# Mutating a minibinder against a Leifsonia IrrE-like protein

The target is an IrrE N-terminal-like domain-containing protein from Leifsonia, and the sequence used here may be just one domain of it. Its binding site spans helices, strands and loops.

Target sequence: MTGADMRFLMGVAASMGLRVHGAYLPSGEFGYYSPDEDRIYFDLTLTPFERRCTVAHELGHAYYGHRSDSEQNERIADSYAAELLIDPVEYAAAEQISDDIEFLADELCVVPTLIEHYRLHCLQRLGQRTYSTRPQGRFSNALARRIS

The binder is a helical minibinder of 71 residues.

Starting sequence: SVADALEWYAEAIGYAASEGNEELLKELLREAIEYVEKYVENEEEKEELLTELEEMLEMTPEEVEKILESQ

In silico complex, binder last:
Amino acid sequence: MTGADMRFLMGVAASMGLRVHGAYLPSGEFGYYSPDEDRIYFDLTLTPFERRCTVAHELGHAYYGHRSDSEQNERIADSYAAELLIDPVEYAAAEQISDDIEFLADELCVVPTLIEHYRLHCLQRLGQRTYSTRPQGRFSNALARRIS
Amino acid sequence: SVADALEWYAEAIGYAASEGNEELLKELLREAIEYVEKYVENEEEKEELLTELEEMLEMTPEEVEKILESQ
Repeated sequence: MTGADMRFLMGVAASMGLRVHGAYLPSGEFGYYSPDEDRIYFDLTLTPFERRCTVAHELGHAYYGHRSDSEQNERIADSYAAELLIDPVEYAAAEQISDDIEFLADELCVVPTLIEHYRLHCLQRLGQRTYSTRPQGRFSNALARRIS
Repeated sequence: SVADALEWYAEAIGYAASEGNEELLKELLREAIEYVEKYVENEEEKEELLTELEEMLEMTPEEVEKILESQ
């Protein structure tokens, strides 16, 4: 099951006034955010997991209003994507079966590098959220977990 | 791959239909038609896909959603 299908991501984009557009990108880019067009582009050669992660990453740039591709902005966009696409309850359940990166990536329908990022940069913050209150992005976690 | 791209168009069309967003739905249907015309190599498959997509262009979002649910 691809519980965080592109339909969910299109809904998140719409809440920001953005459209998601698939195209064959001439630069070999995975995707980009175009603020002048209010669009997110992803490359049509991407696998389903790659496009999910790519679109979520670009949504992060849009959410934070990034104007440059600084290393910090890329990390922030990756954290946004990881928190949007990875439900901490589902992650915990999958990790009880195996902590192998490839297994987790396949089980959670993301690319392996996003699992690595999630472990390194997001789990500590998420634990604090769980501890004090389970804060959710209004649209991301609730929509990702909803049964359609 | 072509299969992955077609999956994207199906998901996007379904989203637009479920939202009742006729403008987005027609935009995506036209894009899917152009994609199929250019990139689907098998002529029988191409003709079947184009017929289905072109019929959807004349439907309401609700009618499109019903067709997609029956598949």

On the target, M6, M10, V20, F42 and L44 offer a hydrophobic surface. The site also takes in Y24 and T47 in loops, P48 in a helix, and the positively charged R7, R19 and R51.

The starting binder meets this site with its first two helices. From helix 1, W8 rests on the hydrophobic surface, D4 touches the target's P48, and Y15 lies along the target's R7, M10 and G11. From helix 2, E23, L24 and E27 meet the target's R19, while Y35 and Y39 meet its Y24.

All the structures and binding outcomes here are computer predictions, not measurements. Each mutant is built on the running best and compared with it.

1. What does D4Y do to the starting design? It brings a large predicted gain. The aspartate in helix 1 touches the target's P48 and makes a backbone hydrogen bond with its R51. Tyrosine keeps both interactions and also reaches the target's T47. Elsewhere, the binder's A5 picks up the target's L44, and the binder's E11 picks up its M6. A broad aromatic ring probably covers this threonine and proline surface better than a short, charged side chain can. This mutant becomes the running best.

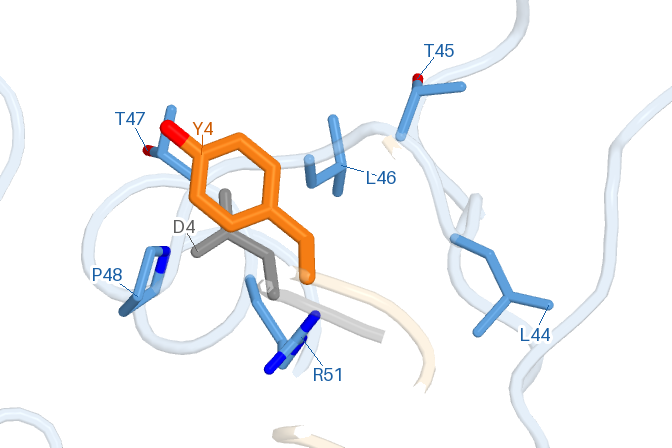
D4Y beside the target's L44 to P48 and R51, with the old side chain in gray, the new one in orange and target residues in blue. Throughout, dashed lines are the polar contacts of just the one model drawn; only those that persist from model to model count as bonds in the text.

2. Does another tyrosine, E23Y, make a difference on helix 2? It is predicted to be neutral. In the running best, E23 no longer holds its original salt bridge to the target's R19, and tyrosine finds no lasting partner either. The binder's E7 gains a hydrogen bond to the target's T2, and the binder's E11 touches the target's G3, without apparent benefit. The mutation is dropped.

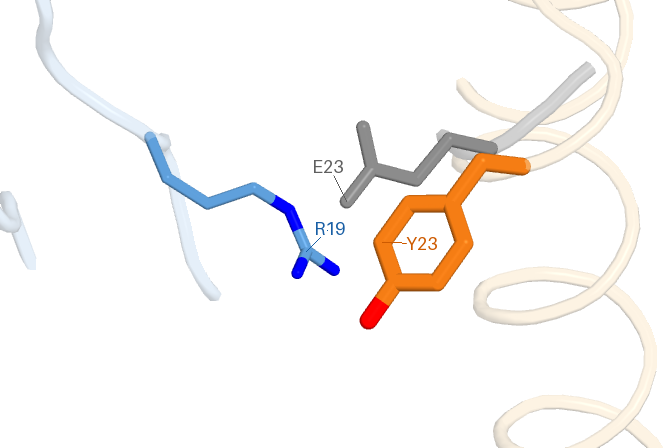
E23Y with the target's R19.

3. How does helix 1 take A5P + A12F? The mutant ranks far worse and is discarded. Beforehand, A5 touches the target's L44 and A12 its M10. Afterward, the binder cannot be placed reliably on the target, so there are no new contacts to read. Proline constrains the backbone and phenylalanine needs much more room than alanine, but neither can be blamed individually.

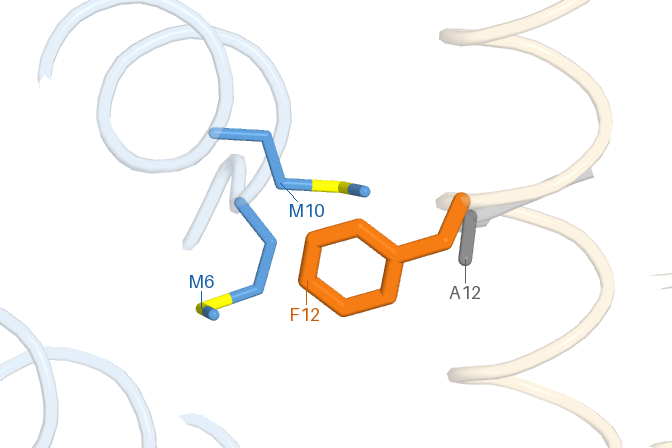
A12F near the target's M6 and M10, with the mutant laid onto the earlier design's pose.

4. What about the pairing A12F + Y35H? This is a large predicted loss, and the running best stays. Along with the alanine against the target's M10, it replaces a helix 2 tyrosine that hydrogen bonds to the target's Y24 and leans on its Y24 and L44. Again no dependable binding arrangement emerges. A12F is common to this mutant and the previous one, which hints that its bulk fits poorly in the current design, though it is not tested alone.

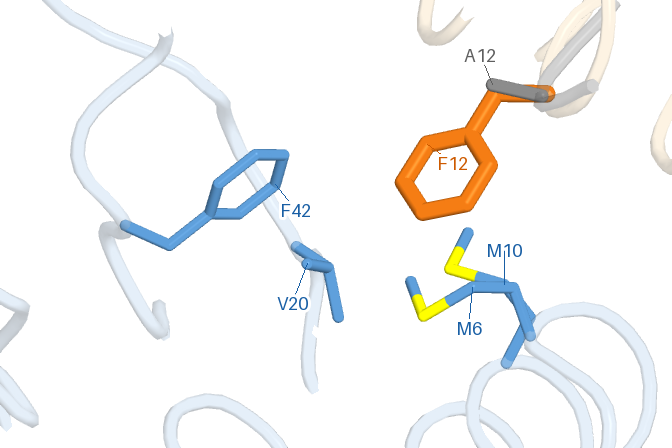
A12F with the target's M6, M10, V20 and F42.

5. Where does A5P + M56F land? It comes out far behind in the prediction and is set aside. A5 contacts the target's L44, whereas M56, in helix 3, has no regular contact with the target. The mutant's position on the site is too uncertain for contacts to explain the loss. Either mutation might disturb the binder's own fold.

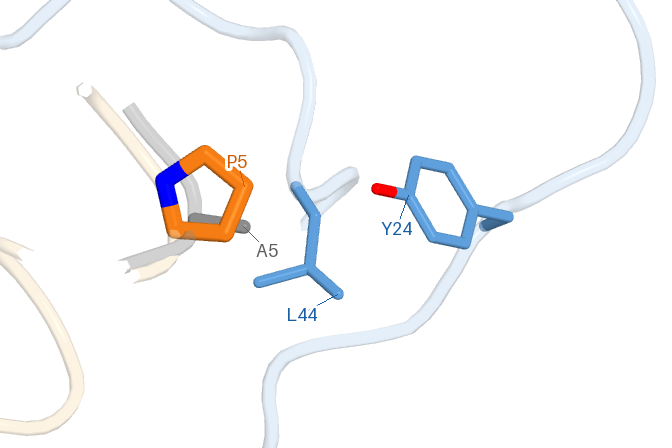
A5P with the target's Y24 and L44.

6. What happens with A5P + Y9F + L28A? The combination is predicted to be beneficial. Proline keeps the alanine's contact with the target's L44. Y9 only grazes the target's G22 and L44, while phenylalanine, lacking the hydroxyl, settles against that leucine. Position 28 in helix 2 stays off the target, and the binder's A12 loosens its contact with the target's M10. Better hydrophobic packing around the leucine may explain the gain, perhaps helped by room freed within the binder, but the credit cannot be divided. Proline is evidently acceptable at position 5 in this company, and all three mutations are carried forward.

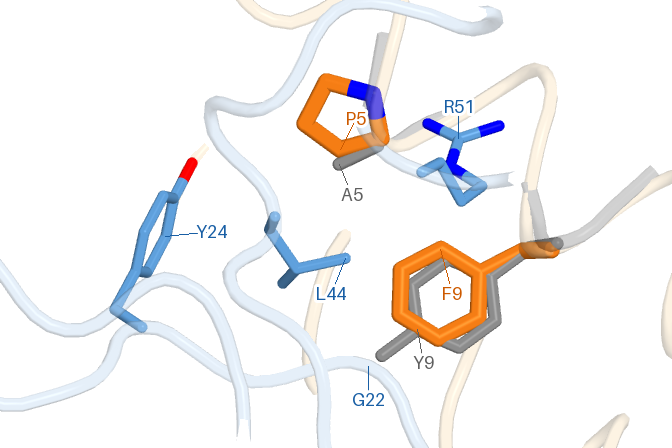
A5P + Y9F with the target's G22, Y24, L44 and R51.

7. What does Y35H do by itself? It ranks worse, so the tyrosine stays. Histidine still touches the target's Y24, but loses the hydrogen bond to it and the contact with the target's L44. The shorter side chain probably cannot span these loop residues as tyrosine does.

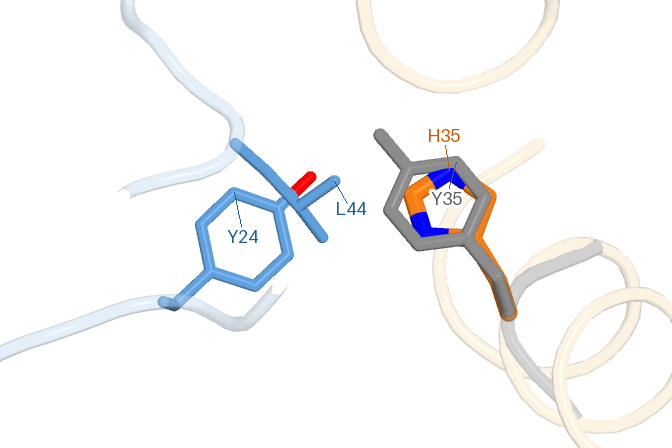
Y35H with the target's Y24 and L44.

8. How does the running best respond to A12F + E48R? The mutant comes out ahead in the prediction, and both mutations are kept. A12 now only brushes the target's M10, and phenylalanine lightly brushes both its M10 and R19. Position 48, in the binder's helix 3, has no lasting target contact as glutamate or arginine. These faint contacts do not explain the gain or show which mutation supplies it. The mutations from mutant 6 may have made room for the ring, although A12F also has a different partner here than in mutants 3 and 4.

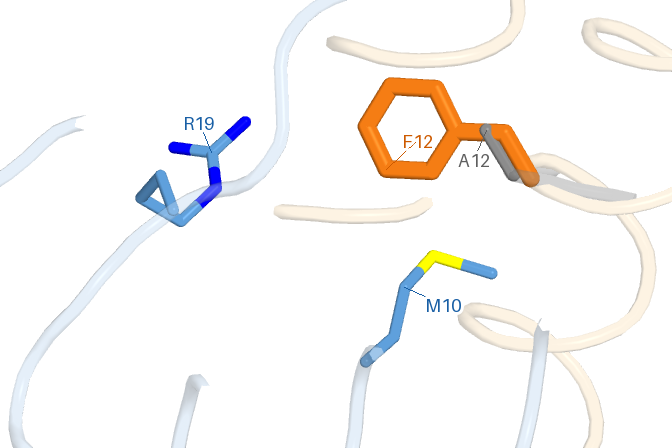
A12F with the target's M10 and R19.

9. Does E34D + E54R move the prediction? It ranks about the same, and neither mutation is kept. One shortens an acidic side chain in helix 2 and the other reverses a charge in helix 3. Neither position engages the target before or after, which fits the lack of effect.

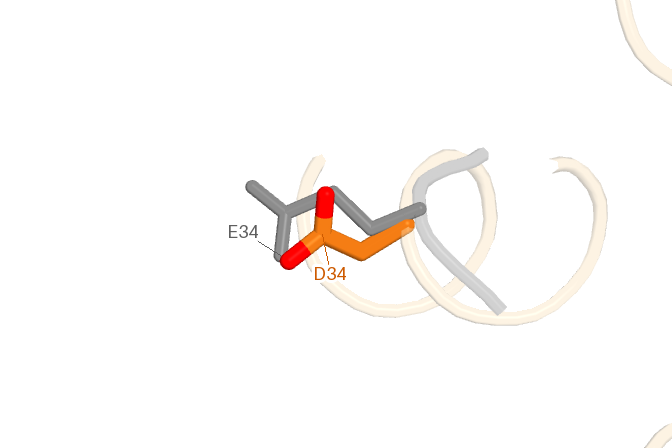
E34D, with no target residue close enough to draw.

10. What comes of adding a charge early in helix 1 with A3E? The predicted effect is neutral, and the alanine stays. Although it neighbors the binder's Y4, position 3 makes no consistent contact with the target in either form. Adjacent residues in a helix point about 100 degrees apart, so they can have very different roles.

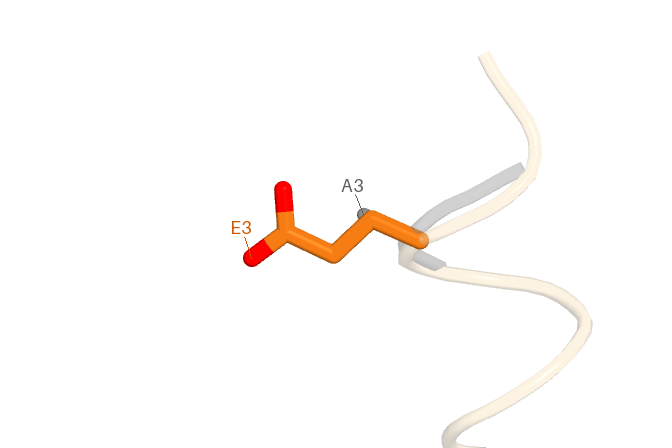
A3E, with no target residue near enough to show.

11. How does Y35H fare now that the binder carries F12 and R48? It is again predicted to be deleterious and is not kept. Histidine stays against the target's Y24 but gives up the hydrogen bond and the reach to its L44. A new hydrogen bond between the binder's E31 and the target's H21 apparently does not make up the difference.

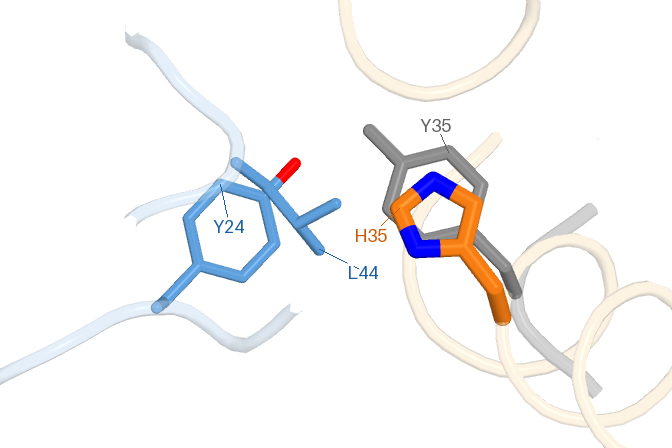
Y35H beside the target's Y24 and L44.

12. Can nonaromatic side chains serve in W8M + Y35I? The result is a large predicted loss, and the mutant is rejected. In the running best, W8 nestles among the target's M6, M10, V20, F42, L44 and R51, while Y35 bridges the target's Y24 and L44. The mutant has no trustworthy placement on the site. Methionine and isoleucine are hydrophobic, but they lack broad, flat rings, and isoleucine has no hydroxyl to offer. Shape probably matters here, though the two effects cannot be separated.

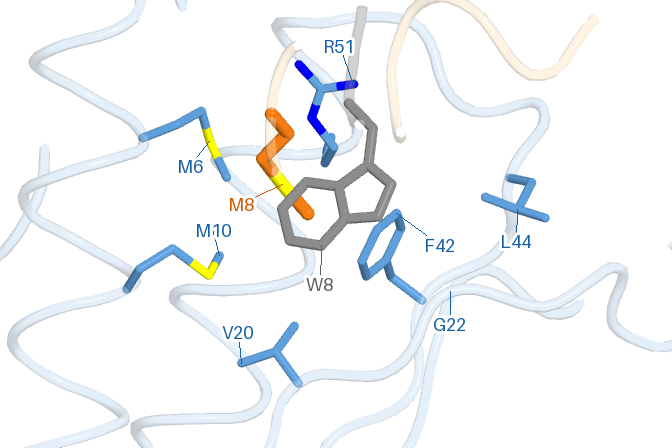
W8M among the target's M6, M10, V20, G22, F42, L44 and R51.

13. What if the aromatic rings are redistributed with W8V + E11W + L24Y? This ranks far worse, leaving the running best unchanged. Before the change, W8 covers the hydrophobic surface, E11 touches the target's G3, and the binder's L24 lies against the target's R19. Afterward, the prediction finds no convincing way to seat the binder. Valine is much smaller than tryptophan, and losing W8 is a plausible cause shared with mutant 12, but the added bulk at the other positions could also contribute.

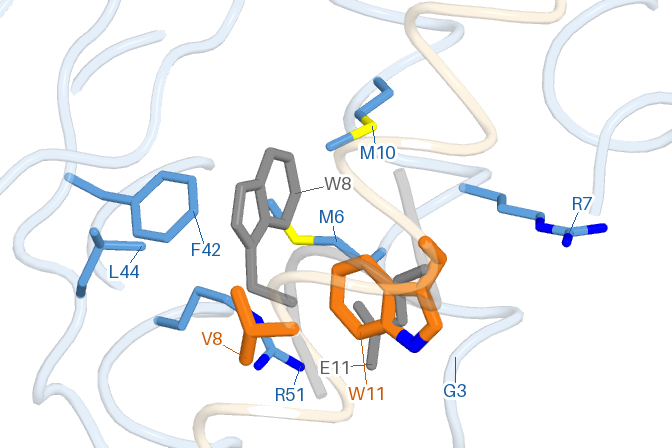
W8V + E11W with the target's G3, M6, R7, M10, F42, L44 and R51.

14. What is the effect of Y4W + P5V + Y39K? It comes out behind in the prediction and is dropped. Each new residue keeps its predecessor's partners on the target: T47, P48 and R51 for tryptophan, L44 for valine, and Y24 for lysine. The losses appear elsewhere. The binder's W8 parts from the target's V20 and L44, and the binder's Y35 loses its hydrogen bond to the target's Y24. Together, the mutations may shift the helices enough to loosen residues that are themselves unchanged.

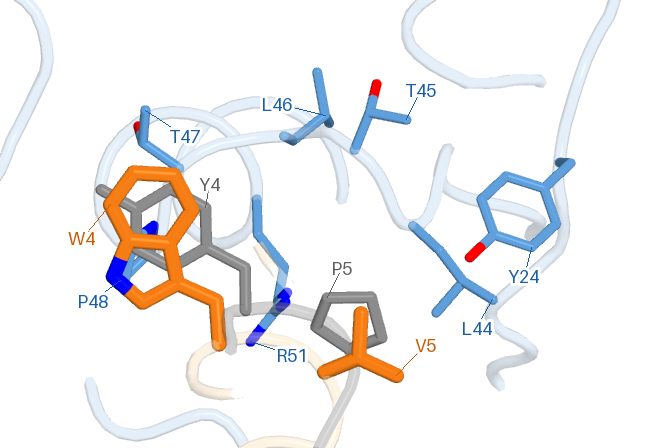
Y4W + P5V with the target's Y24, L44 to P48 and R51.

15. How does E19Q + Y39H compare? It comes out level in the prediction, so the running best stands. The binder's position 19 has no persistent target contact with or without its charge. At position 39, histidine rests against the target's Y24 as tyrosine does. Unlike Y35, this tyrosine has no hydrogen bond to the target to lose, which may be why the same swap is tolerated here.

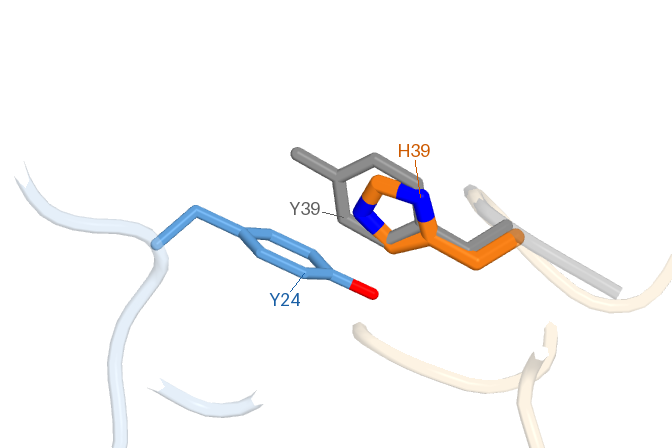
Y39H with the target's Y24.

16. What does Y35H + E62A give? It is a predicted loss, and neither mutation is retained. Position 62, in helix 4, stays out of the interface. Histidine once more touches the target's Y24 without the hydrogen bond or the contact with its L44, and the binder's E11 now sits near the like-charged D5 of the target. Since Y35H ranks worse alone on this same design, it is the likely cause.

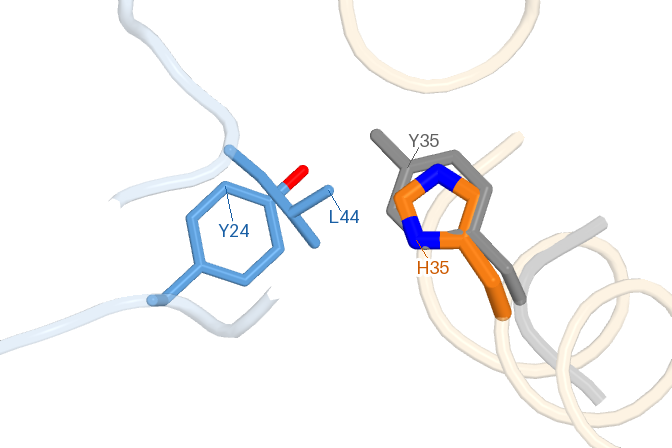
Y35H next to the target's Y24 and L44.

17. Does the charge reversal R30E matter on helix 2? It is predicted to be neutral and is not adopted. This helix is part of the interface, but neither arginine nor glutamate at position 30 holds a contact with the target, so the charge probably has little to act on there.

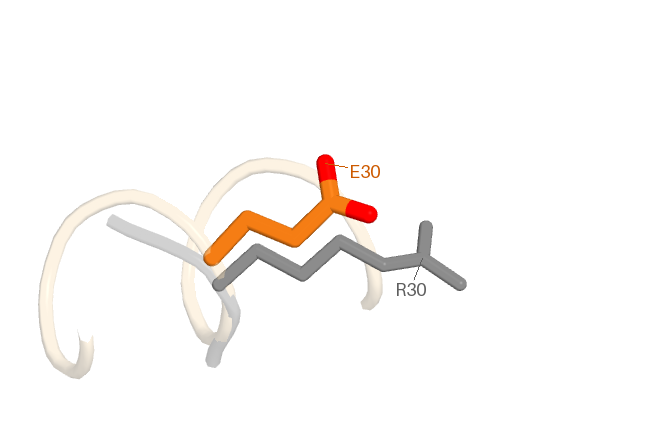
R30E, with no target residue close enough to appear.

The best design overall is mutant 8, which carries D4Y + A5P + Y9F + A12F + L28A + E48R. It ranks far better than the start, and its interface is predicted with confidence.

Final sequence: SVAYPLEWFAEFIGYAASEGNEELLKEALREAIEYVEKYVENEEEKERLLTELEEMLEMTPEEVEKILESQ

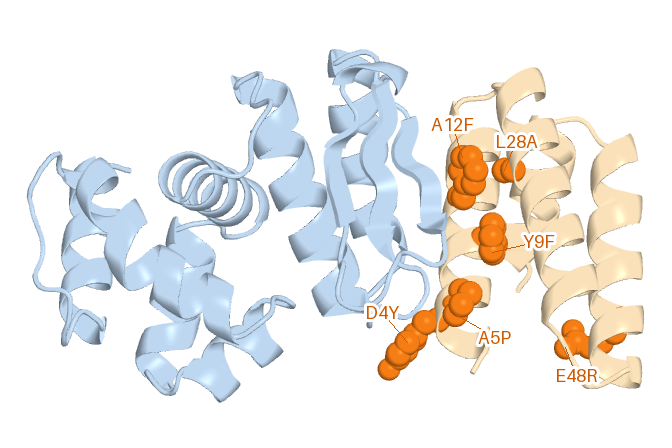
The whole final complex, with the target in pale blue, the binder in pale orange and the side chains that differ from the start as orange spheres.

Against this target, the predictions favor aromatic side chains presented by two helices. On helix 1, they favor tyrosine over aspartate at position 4, covering the target's T47 and P48, and this is the only gain traced to a single mutation. They also favor keeping tryptophan at position 8 on the target's hydrophobic surface. On helix 2, they prefer tyrosine at position 35, where it can hydrogen bond to the target's Y24 while reaching its L44.

Around these, the modelled interface has the binder's P5 against the target's L44, and its Y15 along the target's R7, M10 and G11. The target's R19 is met by a leucine at binder position 24 and a salt-bridging glutamate at 27, while position 39 accepts tyrosine or histidine against the target's Y24. Proline at 5 and phenylalanine at 12 appear in both gains and large losses, so they are best used with the mutations that accompany them in the final design.

The predictions argue against histidine at position 35, combinations that shrink W8, and changes that keep local contacts while loosening W8 and Y35. Charge changes away from the interface, when made on their own, offer little predicted benefit.